# A Minibinder at the Edge of a Cupin Sheet

The starting design was a 67-residue minibinder that laid its fourth β-strand alongside a strand of its target, an (S)-ureidoglycine aminohydrolase cupin domain-containing protein from Petrosaviidae. Nothing was measured in a laboratory: every structure and every effect described here was predicted by computer.

Target sequence: MASPMVATPVQLRTSTGRLSFSSSSPPSAAPRRRFAAVRASAEAMATEKLGIRVERNPPESRLSELGVRQWPKWGCEKSKFPWTYSAKETCYLLQGKVKVYPEGHGEEFVEIAAGDLVVFPKGMSCTWDVAEAVDKHYNFE

Starting binder: QMKKYIKLKKPYKFYFKNSNGKEIEVIAVEYDEERGMLTYQIPDGSNRIIPSELIKDKMEEVKKLIQ

In silico complex, binder last:
């Protein structure tokens, strides 16, 4: 198997007809304007704990904007193992249930499960305690 | 995308019972020696990992193949 991190995610470039966002920004618009309303209700359902951001059950339109279903897939069996994120990782769990214990926080954890869009910060070391086998899409950086 | 994964010199097929209790044939392809995690492919082409502790009976062959 070559690299399991073969990241060829397709950046969705579909422009909606309602792109108007009253901002005095110049022509050099932000690179992901298709995410301009990131502060919408979907973001209001996101939480951040111990440096891990979890957005539960985002709508399909949000997944499509990010290109999630085009990201490479990864999974693991029920298990418990240490992990270190050498780069920021965004992932979307299709299946699984995991308690993530960041290093240095004792028994505190963040639980993630199927339907979650999760962001892990660069440099975090943690332990994954996998109660249900994981199947996810992922993208780093 | 780092040095943490060692590719097996050739793919290694073996059987094991997955977390759902089903026997599946898998193809091991990479090993993370620091974490003790084996990467294997399932028939749909996706990669999965499993701790070496759960497949100790396969690790002798895996270690030959990363050398």
């Amino acid at each position: 198997m070559a690299s399991p991190m073969v990241a060829t995610p397709v950046q969705l470039r579909t422009s909606t007809g309602r792109l108007s966002f009253s901002s005095s920004s110049p022509p050099s618009a932000a690179p992901r304007r298709r995410f301009a309303a990131v502060r919408a209700s979907a973001e209001a359902m996101a939480t951040e704990k111990l440096g891990i951001r979890v957005e539960r059950n985002p709508p399909e339109s949000r997944l499509s904007e990010l290109g999630v279903r085009q990201w490479p897939k990864w999974g693991c069996e029920k298990s418990k193992f240490p992990w270190t994120y050498s780069a920021k990782e965004t992932c979307y769990l299709l299946q699984g249930k995991v308690k993530v214990y960041p290093e240095g926080h004792g028994e505190e954890f963040v639980e993630i499960a199927a339907g979650d869009l999760v962001v892990f910060p660069k440099g975090m070391s943690c332990t994954w305690d996998v109660a249900e086998a994981v199947d996810k899409h992922y993208n780093f950086e | 995308q780092m040095k943490k994964y060692i590719k097996l010199k050739k793919p290694y097929k073996f059987y094991f019972k997955n977390s759902n209790g089903k026997e599946i044939e898998v193809i091991a392809v990479e090993y993370d020696e620091e974490r003790g995690m084996l990467t294997y492919q399932i028939p749909d082409g996706s990669n999965r990992i499993i701790p070496s502790e759960l497949i100790k009976d396969k690790m002798e062959e895996v270690k030959k193949l990363i050398q």

Binder residues Asn47 and Ile49 paired with the backbone of target Gly75, and the Ile49 side chain lay against target Trp74 and Phe81. The binder's Met37 and Arg35 covered more of this aromatic surface, at Phe81 and Trp83 respectively. Nearby, target Glu77 made hydrogen bonds with binder Ser19 and Tyr40. Each step was made from, and compared with, the best design so far, called the current lead.

## The rim of the interface

Step 1 made Arg35→Ser + Asn47→Ile. Arg35, in a loop, had rested on target Trp83, while Asn47 had paired with target Gly75. The mutations were predicted to weaken binding. The variant could not be placed reliably on the target, so lost cover of Trp83 was only a possible cause.

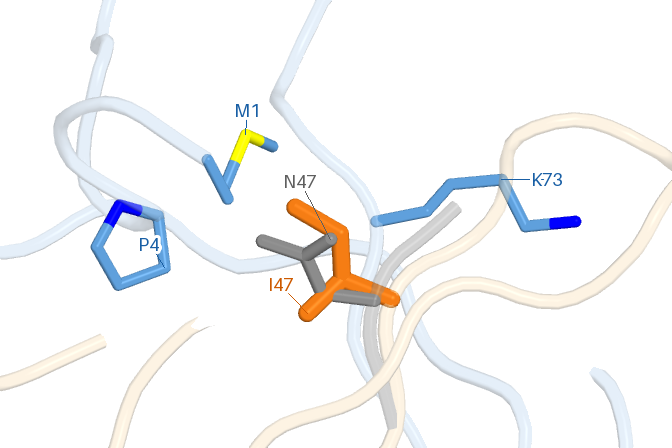
Asn47→Ile overlaid on the earlier pose, with the old side chain in gray, the new one in orange, and target Met1, Pro4 and Lys73 in blue. Throughout, dashed lines are the polar contacts of just the one model drawn; only those that persist from model to model count as bonds in the text.

Step 2 combined Phe16→Trp + Asp44→Phe. Phe16, on the first strand, had leaned on target Glu77, and the loop residue Asp44 had only grazed target Lys73. Predicted affinity was lower. No dependable arrangement emerged to show whether either larger ring was to blame.

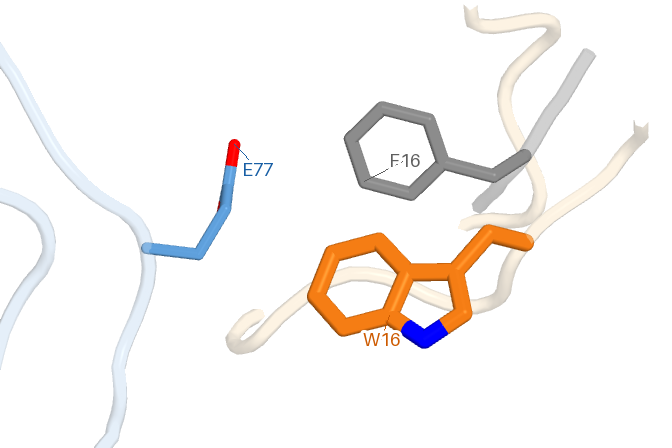
Phe16→Trp beside target Glu77.

Step 3 introduced Lys4→Tyr + Phe16→Val + Asn18→Ser. Lys4, in the N-terminal loop, had no regular partner, whereas Phe16 and, faintly, Asn18 had touched target Glu77. The modelled interaction got weaker. Its geometry was too uncertain to explain why.

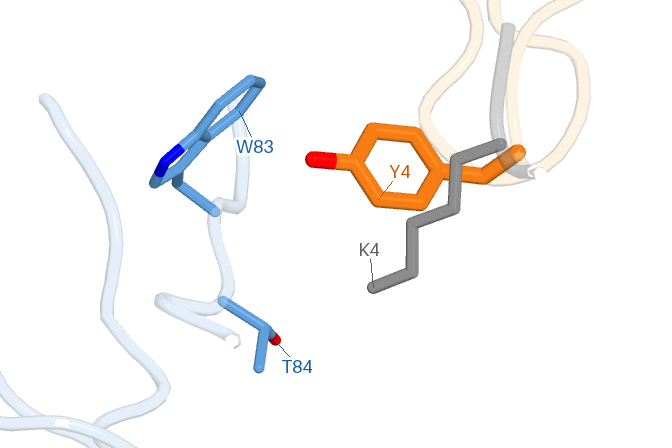
Lys4→Tyr overlaid on the earlier pose, near target Trp83 and Thr84.

Step 4 made Ser19→Tyr + Glu30→Ser + Met37→Phe. From its loop, Ser19 had hydrogen-bonded to target Glu77 and the backbone of Lys78. Met37, on the third strand, had met target Phe81, and Glu30, on the second, had no lasting contact. Together the mutations were predicted to diminish binding, so the starting design remained the current lead. No clear placement was found, but tyrosine may have been too long to reproduce serine's close hydrogen bonds.

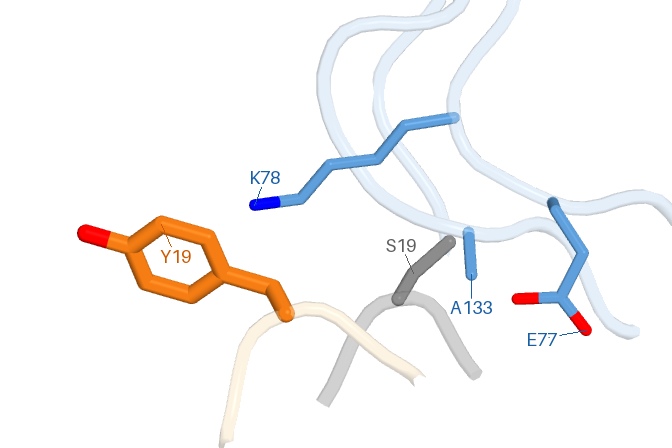
Ser19→Tyr overlaid on the earlier pose, with target Glu77, Lys78 and Ala133.

## Around target Glu77

Step 5 was the single mutation Arg48→Trp, on the binder's pairing strand. The arginine had lain over target Gly75 and hydrogen-bonded to the backbone of Val134. Predicted affinity was far higher, and the variant became the current lead.

Trp48 spread across two stretches of the target, Gly75 to Glu77 and Ala133 to Asp135. A broad, rigid indole can bury more flat surface than a flexible arginine, which probably outweighed the lost hydrogen bond. The binder also shifted: its Lys3 reached target Trp83, and its Arg35 met target Pro82 and bonded to that residue's backbone. Meanwhile, binder Phe16 left Glu77, and Ser19 lost its bond to Lys78.

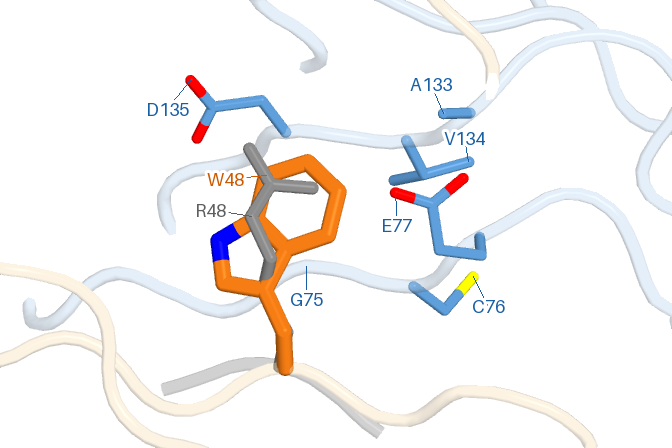
Arg48→Trp with target Gly75, Cys76, Glu77, Ala133, Val134 and Asp135.

Step 6 paired Tyr5→Phe + Ile50→Val. Tyr5, in the N-terminal loop, had brushed target Trp83, and Ile50, on the pairing strand, had pressed against target Glu77. The pair was predicted to strengthen binding and was carried forward. Val50 still met Glu77, while Phe5 had no steady partner. As the binder moved, its Ser19 settled against Glu77 and recovered the bond to Lys78, and its Lys3 left Trp83. Slimmer side chains may have allowed better seating, although neither mutation was tested alone.

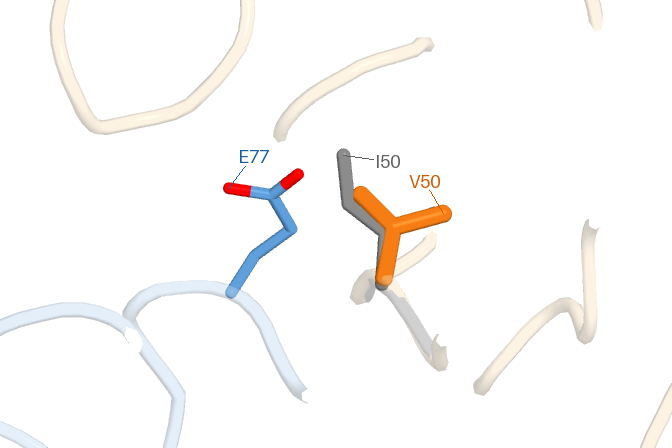
Ile50→Val beside target Glu77.

Step 7 changed three loop residues, Met2→Tyr + Ser19→Lys + Asn20→Phe. Met2 had rested on target Trp83, Ser19 had bonded to target Glu77 and Lys78, and Asn20 had skimmed target Gln95 and Ala133. The modelled interaction got much weaker. There was no trustworthy structure to inspect, but as in step 4, losing serine's hydrogen bonds was a plausible cause, even with a replacement opposite in charge to Glu77.

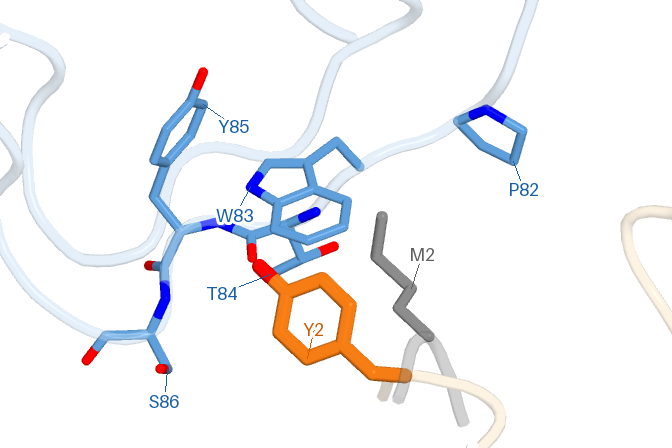
Met2→Tyr overlaid on the earlier pose, with target Pro82 through Ser86.

Step 8 made Val50→Arg alone, replacing the small side chain that lay against target Glu77. This was predicted to weaken binding greatly. The complex was too poorly defined to reveal new contacts. Since valine and isoleucine had both fitted here, the site probably suited a compact, β-branched strand residue more than a long one offering a salt bridge.

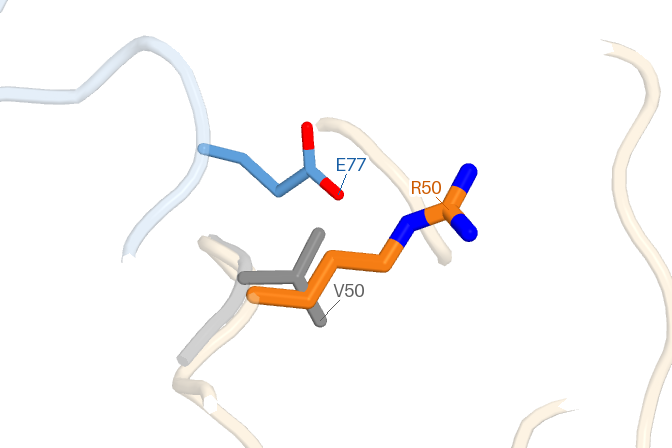
Val50→Arg overlaid on the earlier pose, next to target Glu77.

## The N-terminal loop and the pairing strand

Step 9 combined Met2→Gln + Gln41→Glu. Met2 had covered target Trp83, while Gln41, on the third strand, had no consistent contact. Predicted affinity was essentially unchanged, and the current lead stayed. The binder shifted, and neither new residue held on to the target, suggesting that the methionine contact was dispensable.

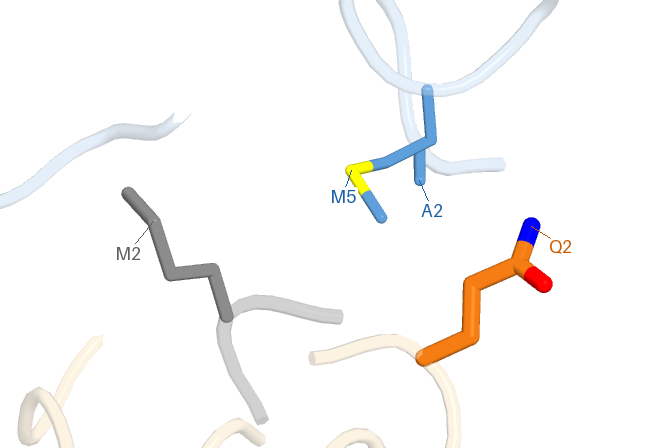
Met2→Gln with target Ala2 and Met5, the old binder overlaid on the new pose.

Step 10 made Met2→Gln + Lys4→Gly + Asn47→His. Met2 had lain on target Trp83, Lys4 had lacked a partner, and Asn47 had shared a backbone hydrogen bond with target Gly75. The set was predicted to boost binding, and all three mutations entered the current lead.

In a shifted pose, Gln2 touched target Trp83 and bonded to the backbone of Thr84, and binder Phe5 also reached Trp83. His47 kept the strand pairing and added contact with target Thr8. Gly4 had no steady contact, but its flexibility may have helped the loop settle. Because Gln2 had brought no gain in step 9, any benefit from it probably depended on the accompanying mutations.

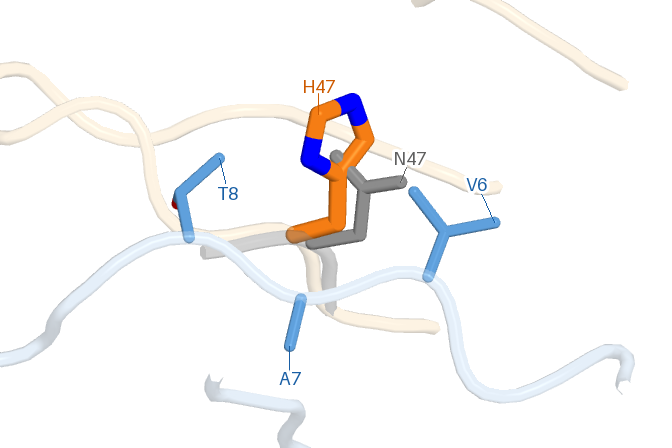
Asn47→His with target Val6, Ala7 and Thr8, the old binder overlaid on the new pose.

Step 11 tested Ile49→Met. On the pairing strand, Ile49 had sat among target Trp74, Cys76, Phe81 and Trp83, with backbone bonds to Gly75 and Glu77. Predicted affinity was much lower. Methionine kept all those partners, so the contacts did not explain the loss. Its more flexible side chain may have been costlier to hold in place.

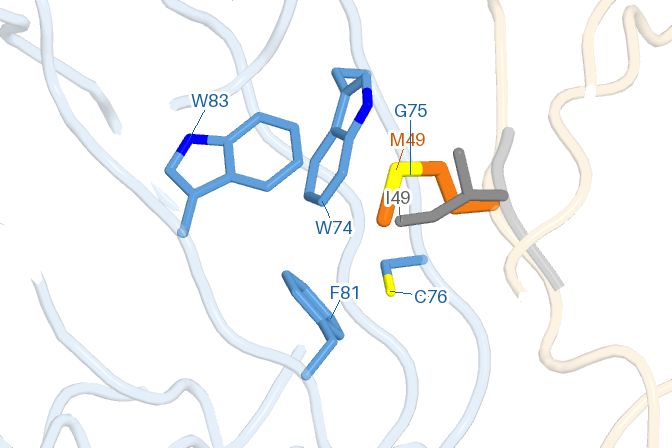
Ile49→Met among target Trp74, Gly75, Cys76, Phe81 and Trp83.

Step 12 introduced Ile49→Leu + Leu54→Asp + Val62→Ile. Ile49 had filled that same aromatic pocket, the loop residue Leu54 had touched target Glu77, and Val62, in the helix, had no regular partner. The modelled interaction stayed about as strong, and the mutations were not kept. Leu49 preserved the pocket contacts and backbone bonds, Asp54 only grazed target Lys78, and Ile62 remained unengaged. Unless the other mutations masked a loss, the pocket appeared to accept either branched side chain more readily than methionine.

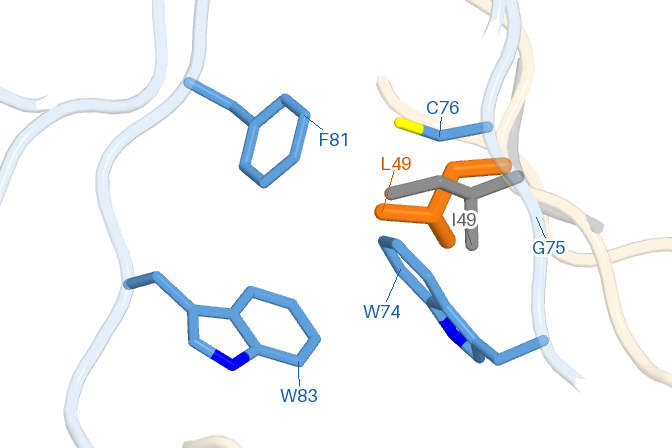
Ile49→Leu among target Trp74, Gly75, Cys76, Phe81 and Trp83.

Step 13 made His47→Val, where histidine had touched target Thr8 and paired with Gly75. Predicted affinity held about level, and His47 was retained. Valine kept the backbone bond and met target Trp74 instead of Thr8. Pairing thus seemed to matter more here than side-chain identity, which also cautioned against blaming step 1 on isoleucine alone.

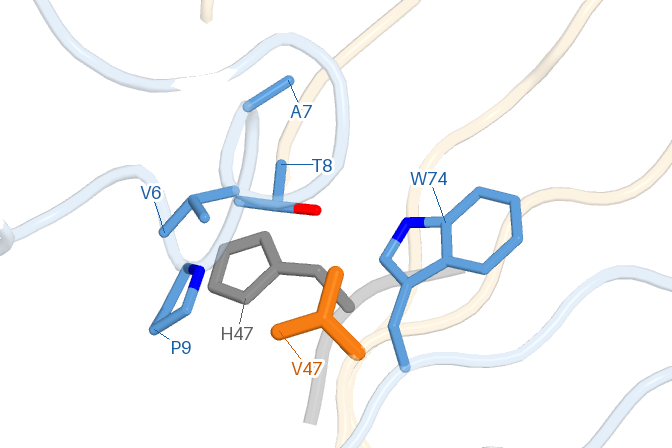
His47→Val with target Val6 through Pro9 and Trp74.

## The flanks of the pairing strand

Step 14 combined Gln2→Lys + Met37→Arg + Leu54→Asp. Gln2 had engaged target Trp83 and Thr84, Met37 had covered target Ser79 and Phe81, and Leu54 had touched target Glu77. The combination was predicted to diminish binding sharply. No reliable pose resulted. Asp54 had been tolerated in step 12, so suspicion fell more on the new positive charges beside the aromatic surface.

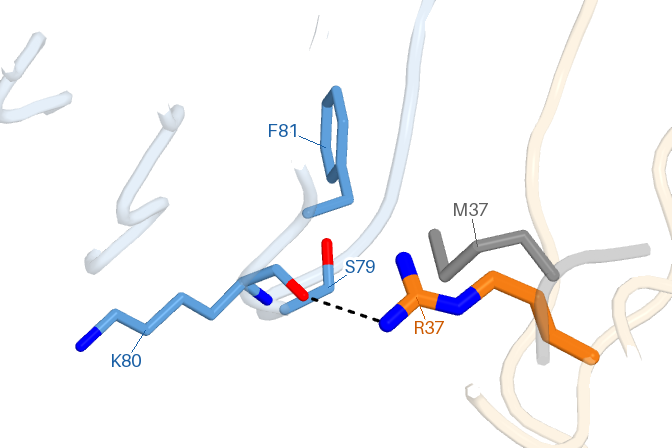
Met37→Arg with target Ser79, Lys80 and Phe81.

Step 15 made Asn18→Arg + Asp44→Pro + Gly45→Tyr. Asn18 had lightly touched target Glu77, while Asp44 and Gly45, at the entrance to the pairing strand, had no lasting contacts. The modelled interaction got far weaker. The binder's position was unresolved. Introducing proline and removing glycine both restrict a backbone, and may have distorted the turn into the strand.

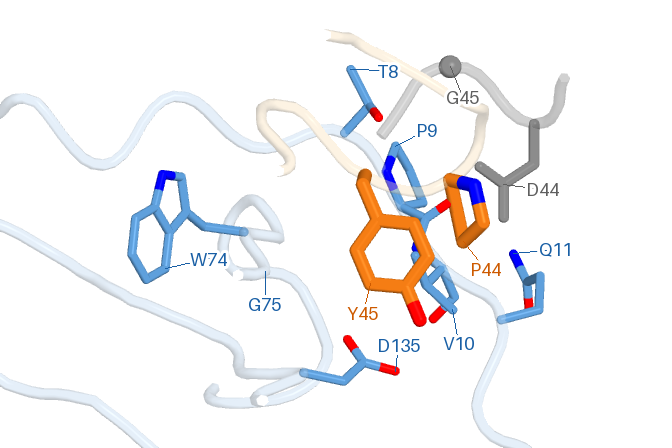
Asp44→Pro + Gly45→Tyr overlaid on the earlier pose, with target Thr8 through Gln11, Trp74, Gly75 and Asp135.

Step 16 introduced Gln2→Ala + Asn18→His + Asp44→Leu. Gln2 had met target Trp83 and Thr84, Asn18 had brushed target Glu77, and Asp44 had lacked a steady partner. Predicted affinity was far lower. The complex could not be modelled with confidence. Alanine could not supply glutamine's side-chain hydrogen bond, and the other two mutations may have unsettled turns, which often favor asparagine and aspartate.

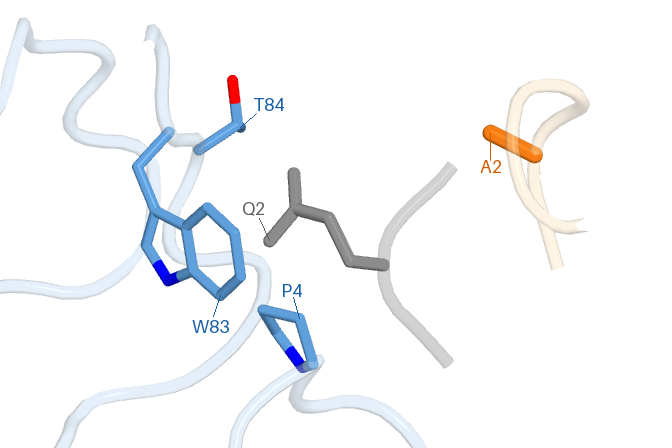
Gln2→Ala overlaid on the earlier pose, with target Pro4, Trp83 and Thr84.

Step 17 made Met37→Arg + Asp44→Pro + Ser46→Arg. Met37 had lain on target Ser79 and Phe81, Asp44 had no regular contact, and Ser46, on the pairing strand, had touched target Lys73. These mutations were predicted to weaken binding severely. Without a credible pose, repulsion between Arg46 and target Lys73, lost cover of Phe81 and a strained turn all remained possible reasons.

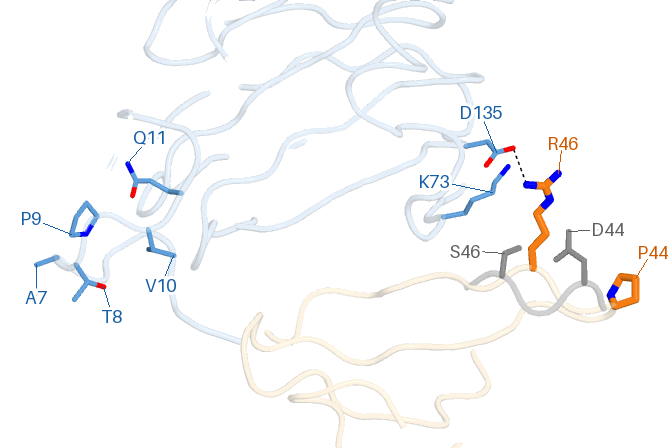
Asp44→Pro + Ser46→Arg with target Ala7 through Gln11, Lys73 and Asp135.

## The interface as a whole

The best design was the one from step 10, with a predicted affinity far higher than that of the start and a confidently modelled interface. It carried Met2→Gln + Lys4→Gly + Tyr5→Phe + Asn47→His + Arg48→Trp + Ile50→Val.

Final binder: QQKGFIKLKKPYKFYFKNSNGKEIEVIAVEYDEERGMLTYQIPDGSHWIVPSELIKDKMEEVKKLIQ

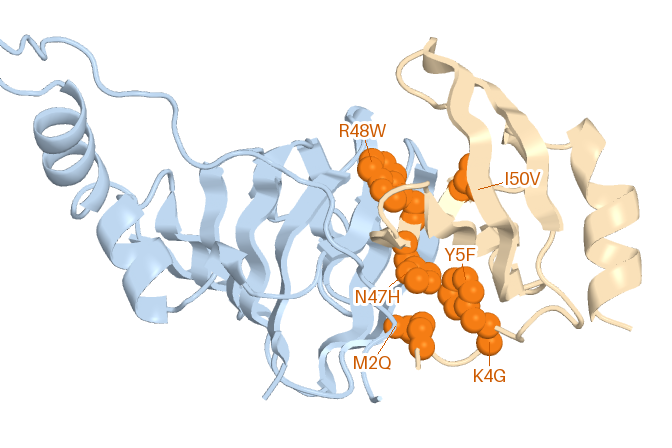
The final complex, with the target in pale blue, the binder in pale orange, and side chains that differ from the start as orange spheres.

The predictions favored a binder strand, centered on positions 47 to 50, paired with the backbone of target Gly75 and Glu77. Tryptophan at 48, bridging two stretches of the target, gave the clearest gain. Position 49 suited a branched hydrophobic residue, isoleucine or probably leucine, in the aromatic pocket. Position 50 suited a compact residue such as valine, and 47 accepted histidine or valine. Around this core, the favored design had Ser19 and Tyr40 bonding to target Glu77, Met37 covering target Phe81, and Gln2 and Phe5 against target Trp83.

The predictions most directly disfavored methionine at binder position 49 and arginine at 50. Less certainly, because these mutations came only in groups, they argued against large residues at 19, arginine at 37, and replacing Asn18, Asp44 or Gly45, which may have shaped the binder while scarcely touching the target.